The target, a ChlI/MoxR AAA lid domain-containing protein from the TACK group of archaea, posed a problem of mixed chemistry. Its largely helical binding site set exposed aliphatic side chains and a tryptophan among lysines, arginines and a histidine. A binder had to cover the greasy surface without burying the neighbouring charges unpaired.

Target sequence: MKKYIVEIVNKIRSMKEIRIGPGPRASIWLYKGSRALAFIEGRGYVIPDDVKKIALLAIPHRFKLKPEVDIEPIEIVRKALEEVEVPKL

Starting nanobody: QVQLQESGGGLVQAGGSLRLSCAASGSIDRFDFMGWYRQAPGKLRELVAAINRKGYTVYADSVKGRFTISRDNAKNTVYLQMNSLKAEDTAVYYCNAGLLTEDDPLLYWGQGTQVTVSS

A model of the two together, with the target as the first chain:
């Protein structure tokens, strides 16, 4: 699951719409939030859905788009989640 | 310390609507997100909906299109509008506030409010 999280962050950083990508702590926060969600839901392990939910909540306010881009930050995160291969459980 | 108080639960017929409120005793601006979780008898607690400080929302698939989460920073309150209620929505609903920079990111919980949907 840690590799999947890193791939999501790196995918966002690589997108042409991005002026300033997510910072270096973004993967740590995404992992920590995903573990907390899994714990609340009675799981001792993180699943891809945990990561997707936390990414949508926490990542849109942690990057900046190029001025000419007329897309909501949340849509950038959704696109990245669609394009990164979801690991098997 | 922030205290969270849920209200608005109750008994409703299937197809009906309820609006839950979660009032915080302090500013909700400090949190990365706030949300609603639910737990039915004999089931695990699950995320229903969450909203971050910028207004972006996530929903469980089972409630998408029927429930709407919103926030009012001036009132330090988060709402859950629940429409088209089904029997499977029967649960205790808990308000939560999350802050990812803390050691425990899902730090603050309300006491819960019961929602019962009769068929």
């Amino acid at each position: 699951m840690k590799k999947y999280i890193v791939e999501i962050v790196n995918k966002i950083r690589s997108m042409k719409e991005i002026r300033i990508g997510p910072g270096p702590r973004a993967s740590i926060w995404l992992y920590k939030g995903s573990r907390a969600l899994a714990f609340i839901e009675g799981r001792g392990y993180v699943i891809p859905d945990d990561v997707k939910k936390i990414a949508l909540l926490a990542i849109p306010h942690r990057f900046k788009l190029k001025p000419e881009v007329d897309i909501e930050p949340i849509e950038i995160v959704r696109k990245a989640l669609e394009e990164v291969e979801v690991p098997k459980l | 310390q922030v205290q969270l108080q849920e209200s608005g639960g109750g008994l409703v017929q299937a197809g009906g609507s309820l609006r839950l409120s979660c009032a915080a005793s302090g500013s909700i601006d400090r949190f990365d997100f706030m949300g609603w979780y639910r737990q039915a008898p004999g089931k695990l607690r699950e995320l229903v909906a969450a909203i971050n400080r910028k207004g972006y929302t996530v929903y469980a698939d089972s409630v998408k299109g029927r429930f709407t989460i919103s926030r009012d920073n001036a009132k330090n309150t988060v709402y859950l509008q629940m429409n088209s209620l089904k029997a499977e929505d029967t649960a205790v609903y808990y308000c939560n506030a999350g802050l990812l920079t803390e050691d425990d990111p899902l730090l603050y919980w309300g006491q819960g409010t019961q929602v019962t949907v009769s068929s």

Residues are numbered sequentially along each chain, not by an antibody scheme. All structures were predicted, and every verdict on binding came from a computed assessment of those models, not from measurement.

In the starting design, the first lead, the nanobody's Phe33 in CDR1 and Ala50, Asn52 and Val58 in CDR2 gathered around the target's Leu57. Its framework covered the target's Ile40, while CDR3 ran along the helix bearing Trp29, Lys32 and Ala36. Each variant was made from the current lead and compared with it, and all replacements were in the nanobody.

## Pro105 to Arg

Replacing Pro105 with Arg in CDR3 was predicted to be severely damaging. The proline had rested against the target's Lys32 and Ala36, whereas the variant could not be placed with confidence. A long, charged side chain probably suited this close approach to the helix poorly.

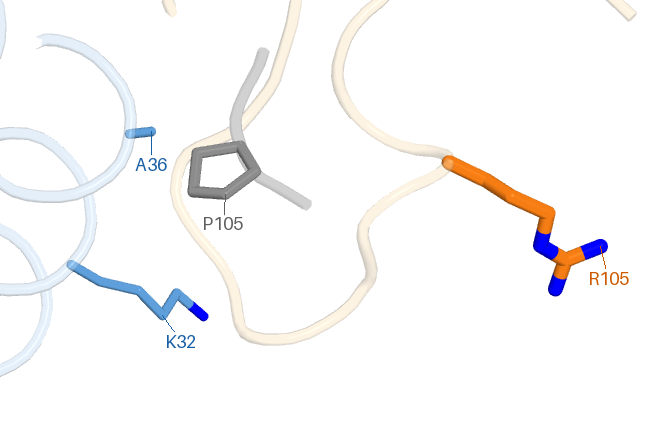
Pro105 to Arg, laid onto the earlier pose near the target's Lys32 and Ala36, with the old side chain gray, the new one orange and target residues blue. These views use one predicted model apiece and draw its polar contacts as dashes; a bond that most other predictions lack is treated as absent in the text.

## Thr101 to Tyr

Changing Thr101 to Tyr, also in CDR3, was predicted to be very damaging. Threonine had lain against the target's Trp29, and with tyrosine no reliable binding mode emerged. The ring may have been too large for the space beside the indole.

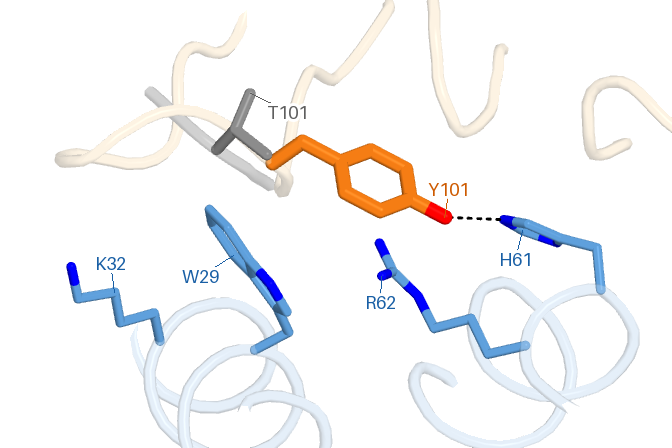
Thr101 to Tyr, with the target's Trp29, Lys32, His61 and Arg62.

## Asp32 to Glu, Thr57 to Trp, Val58 to Tyr

Together, Asp32 to Glu in CDR1 and Thr57 to Trp and Val58 to Tyr in CDR2 were predicted to be highly damaging. Asp32 had formed a salt bridge with the target's Arg62, Thr57 had grazed its Arg78, and Val58 had sat against its Leu56 and Leu57. Every replacement added bulk, but the variant's position was uncertain and none could be singled out.

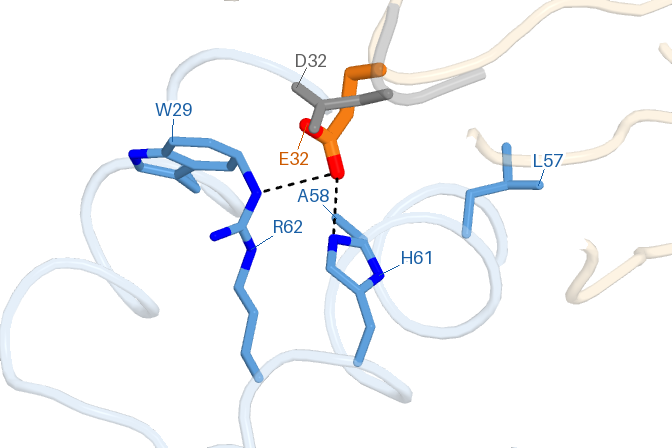
Asp32 to Glu, with the target's Trp29, Leu57, Ala58, His61 and Arg62.

## Asp32 to Gly, Val58 to Asn, Leu106 to Gln

Combining Asp32 to Gly, Val58 to Asn and, in CDR3, Leu106 to Gln was predicted to be severely damaging. It removed the partner of the target's Arg62 and put polar amides where aliphatic groups had covered the target's Leu56, Leu57, Ala36 and Ile40. Any of these losses might explain why no dependable complex was obtained.

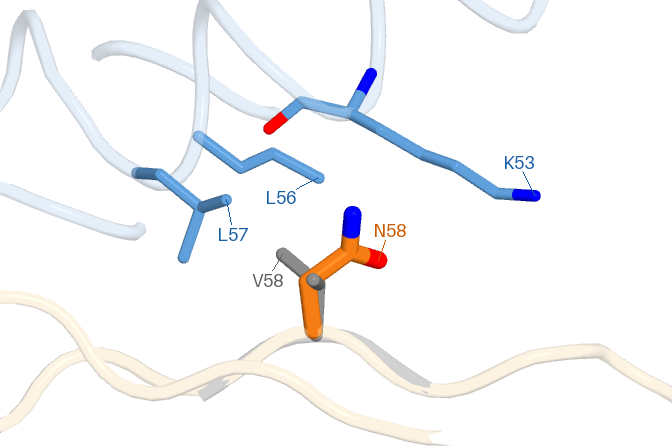
Val58 to Asn, laid onto the earlier pose beside the target's Lys53, Leu56 and Leu57.

## Asp32 to Pro

On its own, Asp32 to Pro was predicted to be damaging. The model no longer settled convincingly on the target. Proline cannot pair with the target's Arg62 and also constrains the backbone, so either lost charge or a distorted CDR1 could have been responsible.

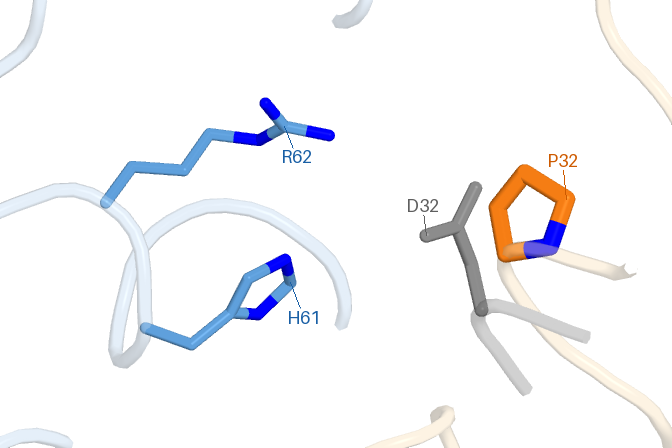
Asp32 to Pro, with the target's His61 and Arg62.

## Leu100 to Arg

The replacement of Leu100 with Arg in CDR3 was predicted to be strongly damaging. Leucine had given the target's Trp29 a nonpolar partner, and the arginine variant had no trustworthy placement. A positive charge was probably unwelcome near the target's Arg25 and Lys32.

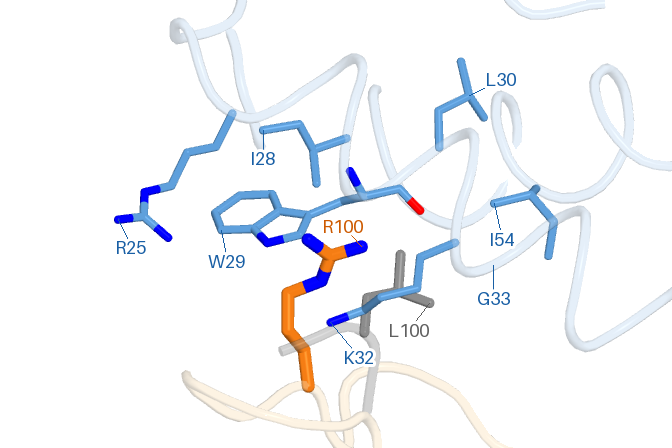
Leu100 to Arg, laid onto the earlier pose among target residues including Arg25, Trp29 and Lys32.

## Pro105 to Val

Pro105 to Val was predicted to be tolerated, with no clear gain, so proline stayed. Valine still met the target's Lys32 and exchanged Ala36 for Trp29 and Gly33. CDR3 gained backbone hydrogen bonds to that helix, while the framework lost contacts with the target's Leu37 and Glu41. Set beside the arginine result, this suggested that a compact, uncharged residue fitted here.

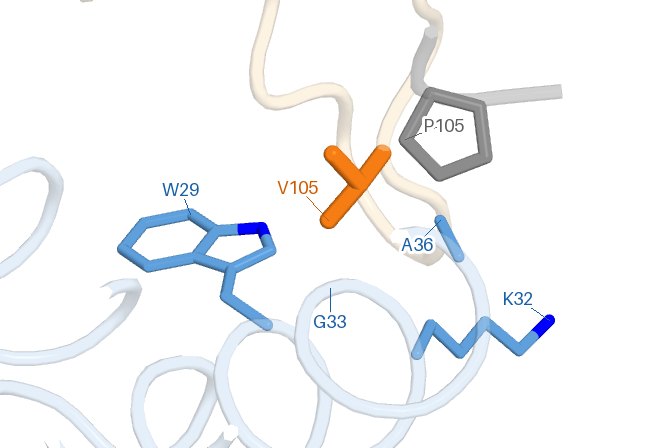
Pro105 to Val, with the target's Trp29, Lys32, Gly33 and Ala36.

## Lys54 to Leu

In CDR2, Lys54 to Leu was predicted to be advantageous, and this variant became the current lead. Lysine had touched only the target's His61, while leucine also reached Pro60 and Pro73. A branched hydrocarbon plausibly suited those proline rings better, and it removed a positive charge from beside a basic loop.

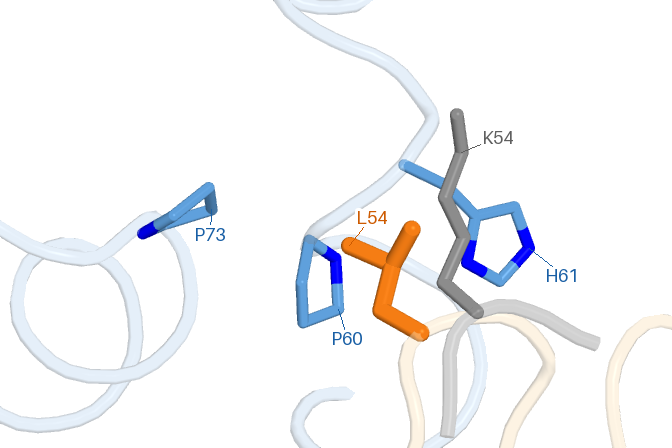
Lys54 to Leu, with the target's Pro60, His61 and Pro73.

## Arg53 to Phe

At the neighbouring CDR2 position, Arg53 to Phe was predicted to be severely damaging. Both side chains leaned on the target's His61, so the local contacts did not explain the result. Farther away, backbone hydrogen bonds were lost between the nanobody's Leu47 and the target's Glu41, and between its Glu102 and the target's Lys32.

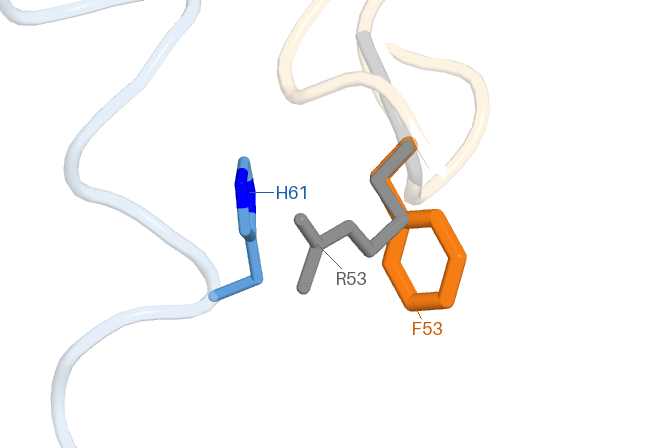
Arg53 to Phe, with the target's His61.

## Asp104 to Glu

Lengthening Asp104 to Glu in CDR3 was predicted to be advantageous, and it was carried forward alongside Leu54. Aspartate had made no persistent contact, but glutamate formed a salt bridge with the target's Arg35. The extra methylene apparently brought the carboxylate within reach of the basic helix. The nanobody's Leu100 also gained contact with the target's Gly33, and its Asp103 a backbone hydrogen bond to the target's Lys32.

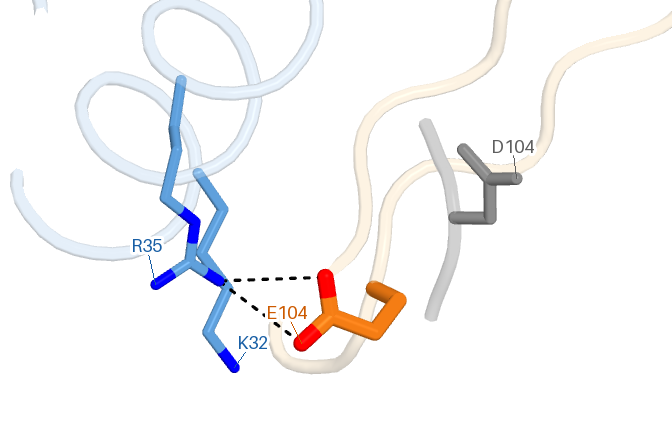
Asp104 to Glu, with the target's Lys32 and Arg35.

## Phe33 to Tyr, Gly98 to Val, Glu102 to Asp

Phe33 to Tyr in CDR1, with Gly98 to Val and Glu102 to Asp in CDR3, was predicted to be advantageous, and all three entered the current lead. Tyrosine covered the target's Ile54 and Leu57 as phenylalanine had, and position 98 stayed clear of the target. Asp102 kept the glutamate's salt bridge with the target's Arg25, though not its backbone hydrogen bond to Lys32.

Elsewhere, the nanobody's Glu104 now paired with the target's Lys32 and its Thr101 gained a backbone hydrogen bond to the target's Trp29, while some packing was lost, including that of Leu54 on the target's Pro73. The benefit could not be assigned to any one replacement.

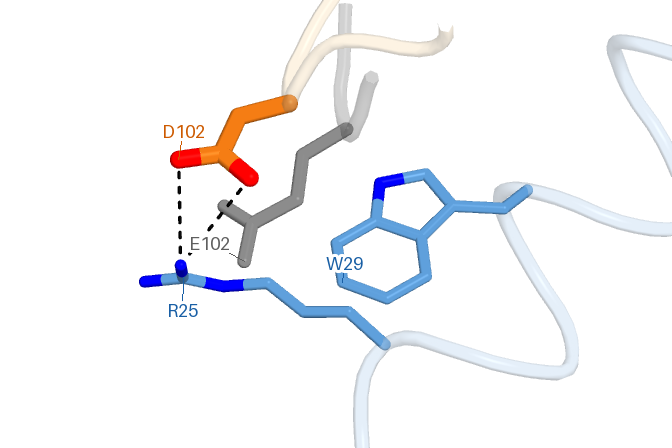
Glu102 to Asp, with the target's Arg25 and Trp29.

## Pro105 to Glu

Pro105 to Glu was predicted to be damaging. Like proline, glutamate lay against the target's Lys32, but it formed no salt bridge there, and the nanobody's Glu104 lost its own. With both charges having fared poorly, position 105 seemed to call for compact nonpolar packing, even next to a lysine.

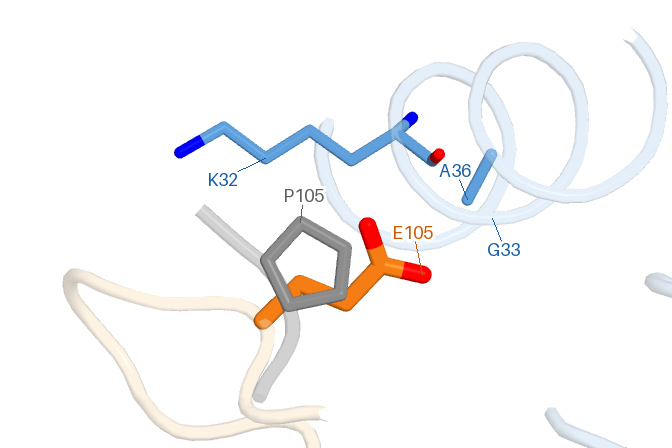
Pro105 to Glu, with the target's Lys32, Gly33 and Ala36.

## Arg53 to Gly, Thr101 to Gly, Asp102 to Tyr

A variant carrying Arg53 to Gly, Thr101 to Gly and Asp102 to Tyr was predicted to be very damaging. Position 53 let go of the target's His61, Gly101 merely brushed its Arg25 and Trp29 without the earlier hydrogen bond, and Tyr102 gave up the salt bridge to Arg25. The glycines may also have loosened the loops, but the individual costs could not be separated.

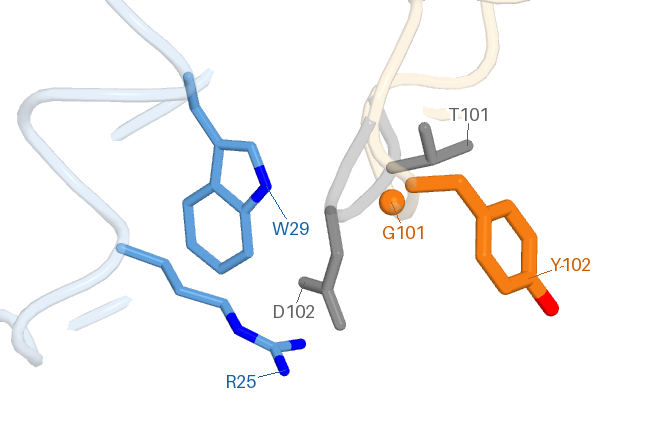
Asp102 to Tyr and Thr101 to Gly, with the target's Arg25 and Trp29.

## Asp29 to Ser

Asp29 to Ser in CDR1 was predicted to be tolerated, leaving the current lead unchanged. Neither residue engaged the target consistently, which probably explained the indifference. The nanobody's Glu104 regained a salt bridge with the target's Arg35, without evident benefit.

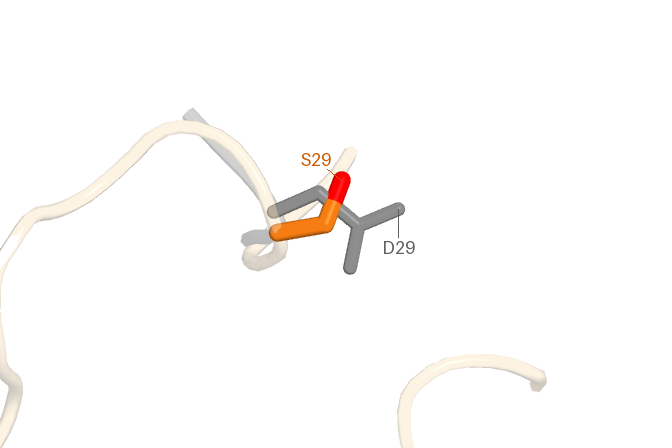
Asp29 to Ser, with no target residue close enough to be drawn.

## Arg53 to Ile, Leu100 to Ile, Pro105 to Val

Made together, Arg53 to Ile, Leu100 to Ile and Pro105 to Val were predicted to be damaging. Ile53 still touched the target's His61, Ile100 added Ala58 and Arg62 to the Trp29 contact, and Val105 spread onto Trp29 and Gly33. The salt bridge with the target's Arg25 passed from the nanobody's Asp102 to Asp103. These broader contacts did not account for the decline. Valine had been tolerated alone in an earlier lead, which cast suspicion on the isoleucines without settling the matter.

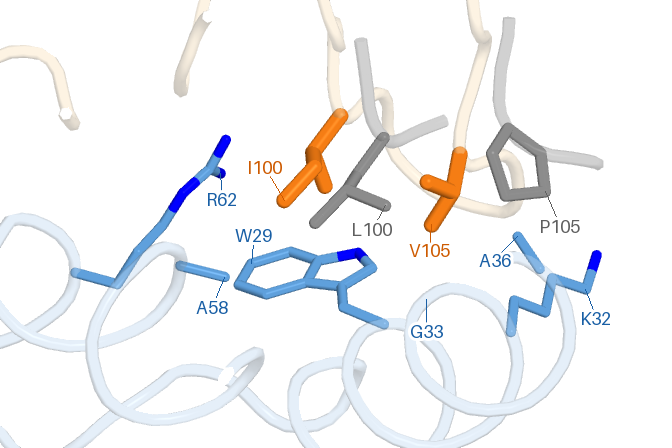
Leu100 to Ile and Pro105 to Val, with the target's Trp29, Lys32, Gly33, Ala36, Ala58 and Arg62.

## Asp103 to Glu

Extending Asp103 to Glu in CDR3 was predicted to be tolerated, but brought no improvement and was not kept. The backbone hydrogen bond to the target's Lys32 survived, while the salt bridge did not. Perhaps the nanobody's Glu104, already paired with that lysine, made it dispensable.

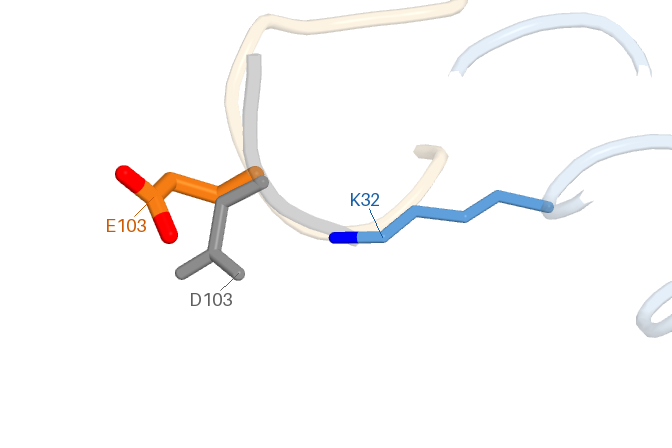
Asp103 to Glu, with the target's Lys32.

## Tyr33 to Gly

Tyr33 to Gly was predicted to be severely damaging. The ring had covered the target's Ile54 and Leu57, and glycine reached neither. The nanobody's Glu104 also lost its salt bridge with the target's Lys32. Since phenylalanine and tyrosine made the same contacts, the ring probably mattered more than the hydroxyl.

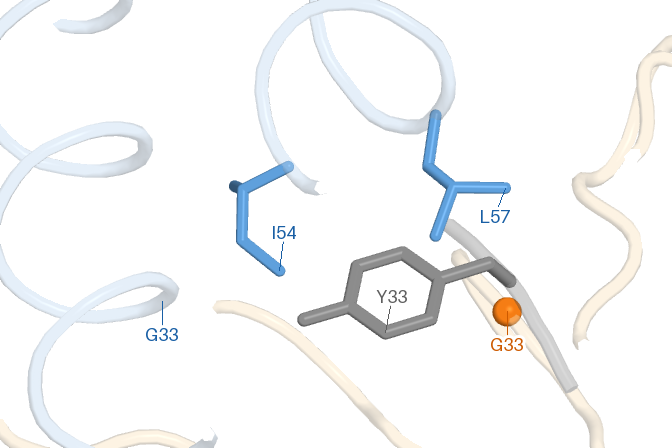
Tyr33 to Gly, with the target's Gly33, Ile54 and Leu57.

## Ala50 to Ile

Enlarging Ala50 to Ile in CDR2 was predicted to be damaging. Isoleucine still met the target's Leu57, but the nanobody shifted. Despite some new packing, its Asp32 lost hold of the target's His61 and Arg62, and its Arg45 came off the target's Ile40. The larger side chain probably acted as a wedge where only a small one fitted.

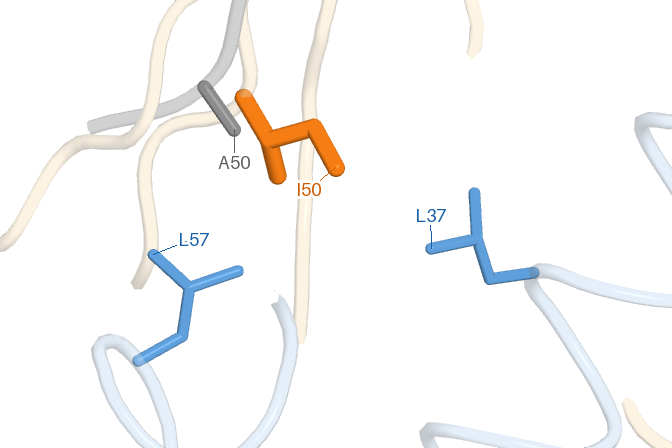
Ala50 to Ile, with the target's Leu37 and Leu57.

## What the target wanted

The best design carried Phe33 to Tyr, Lys54 to Leu, Gly98 to Val, Glu102 to Asp and Asp104 to Glu. It was predicted to bind far better than the starting nanobody, with a confidently modelled interface.

Final design: QVQLQESGGGLVQAGGSLRLSCAASGSIDRFDYMGWYRQAPGKLRELVAAINRLGYTVYADSVKGRFTISRDNAKNTVYLQMNSLKAEDTAVYYCNAVLLTDDEPLLYWGQGTQVTVSS

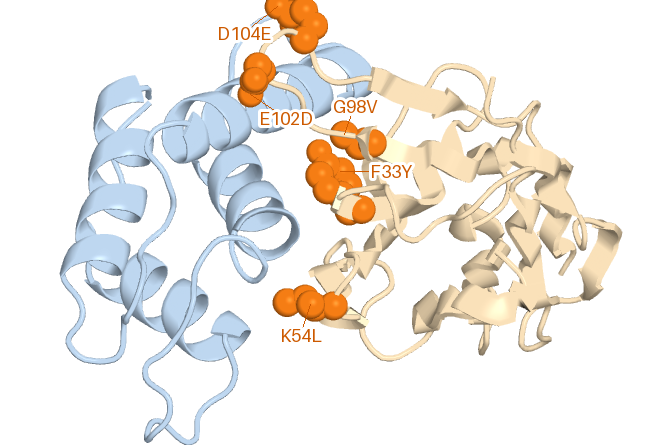
The whole final complex, with the target pale blue, the nanobody pale orange and side chains that differ from the start as orange spheres.

The predictions favored a closely fitted nonpolar centre around the target's Leu57, with an aromatic ring at nanobody position 33 and a small residue at 50. The nanobody's Val58 and hydrogen-bonding Asn52 completed this patch, and its Leu54 suited the adjoining Pro60 and His61 of the target. Framework residues Tyr37, Arg45, Leu47 and Trp109 covered the target's Leu37 and Ile40, although they were never varied.

Around that centre, the models favored carboxylates placed to reach basic residues: the nanobody's Asp32 for the target's Arg62, Asp102 for Arg25, and Glu104 for Lys32 or Arg35, with either acid acceptable at 103. Along the target's Trp29 helix, they favored leucine at nanobody position 100, threonine at 101 and proline or valine at 105. Arg53 was best retained, for reasons the contacts left unclear. The changes to avoid, by these predictions, were arginine at 100, either charge at 105, added bulk at 50 or 101, proline at 32 and loss of the ring at 33.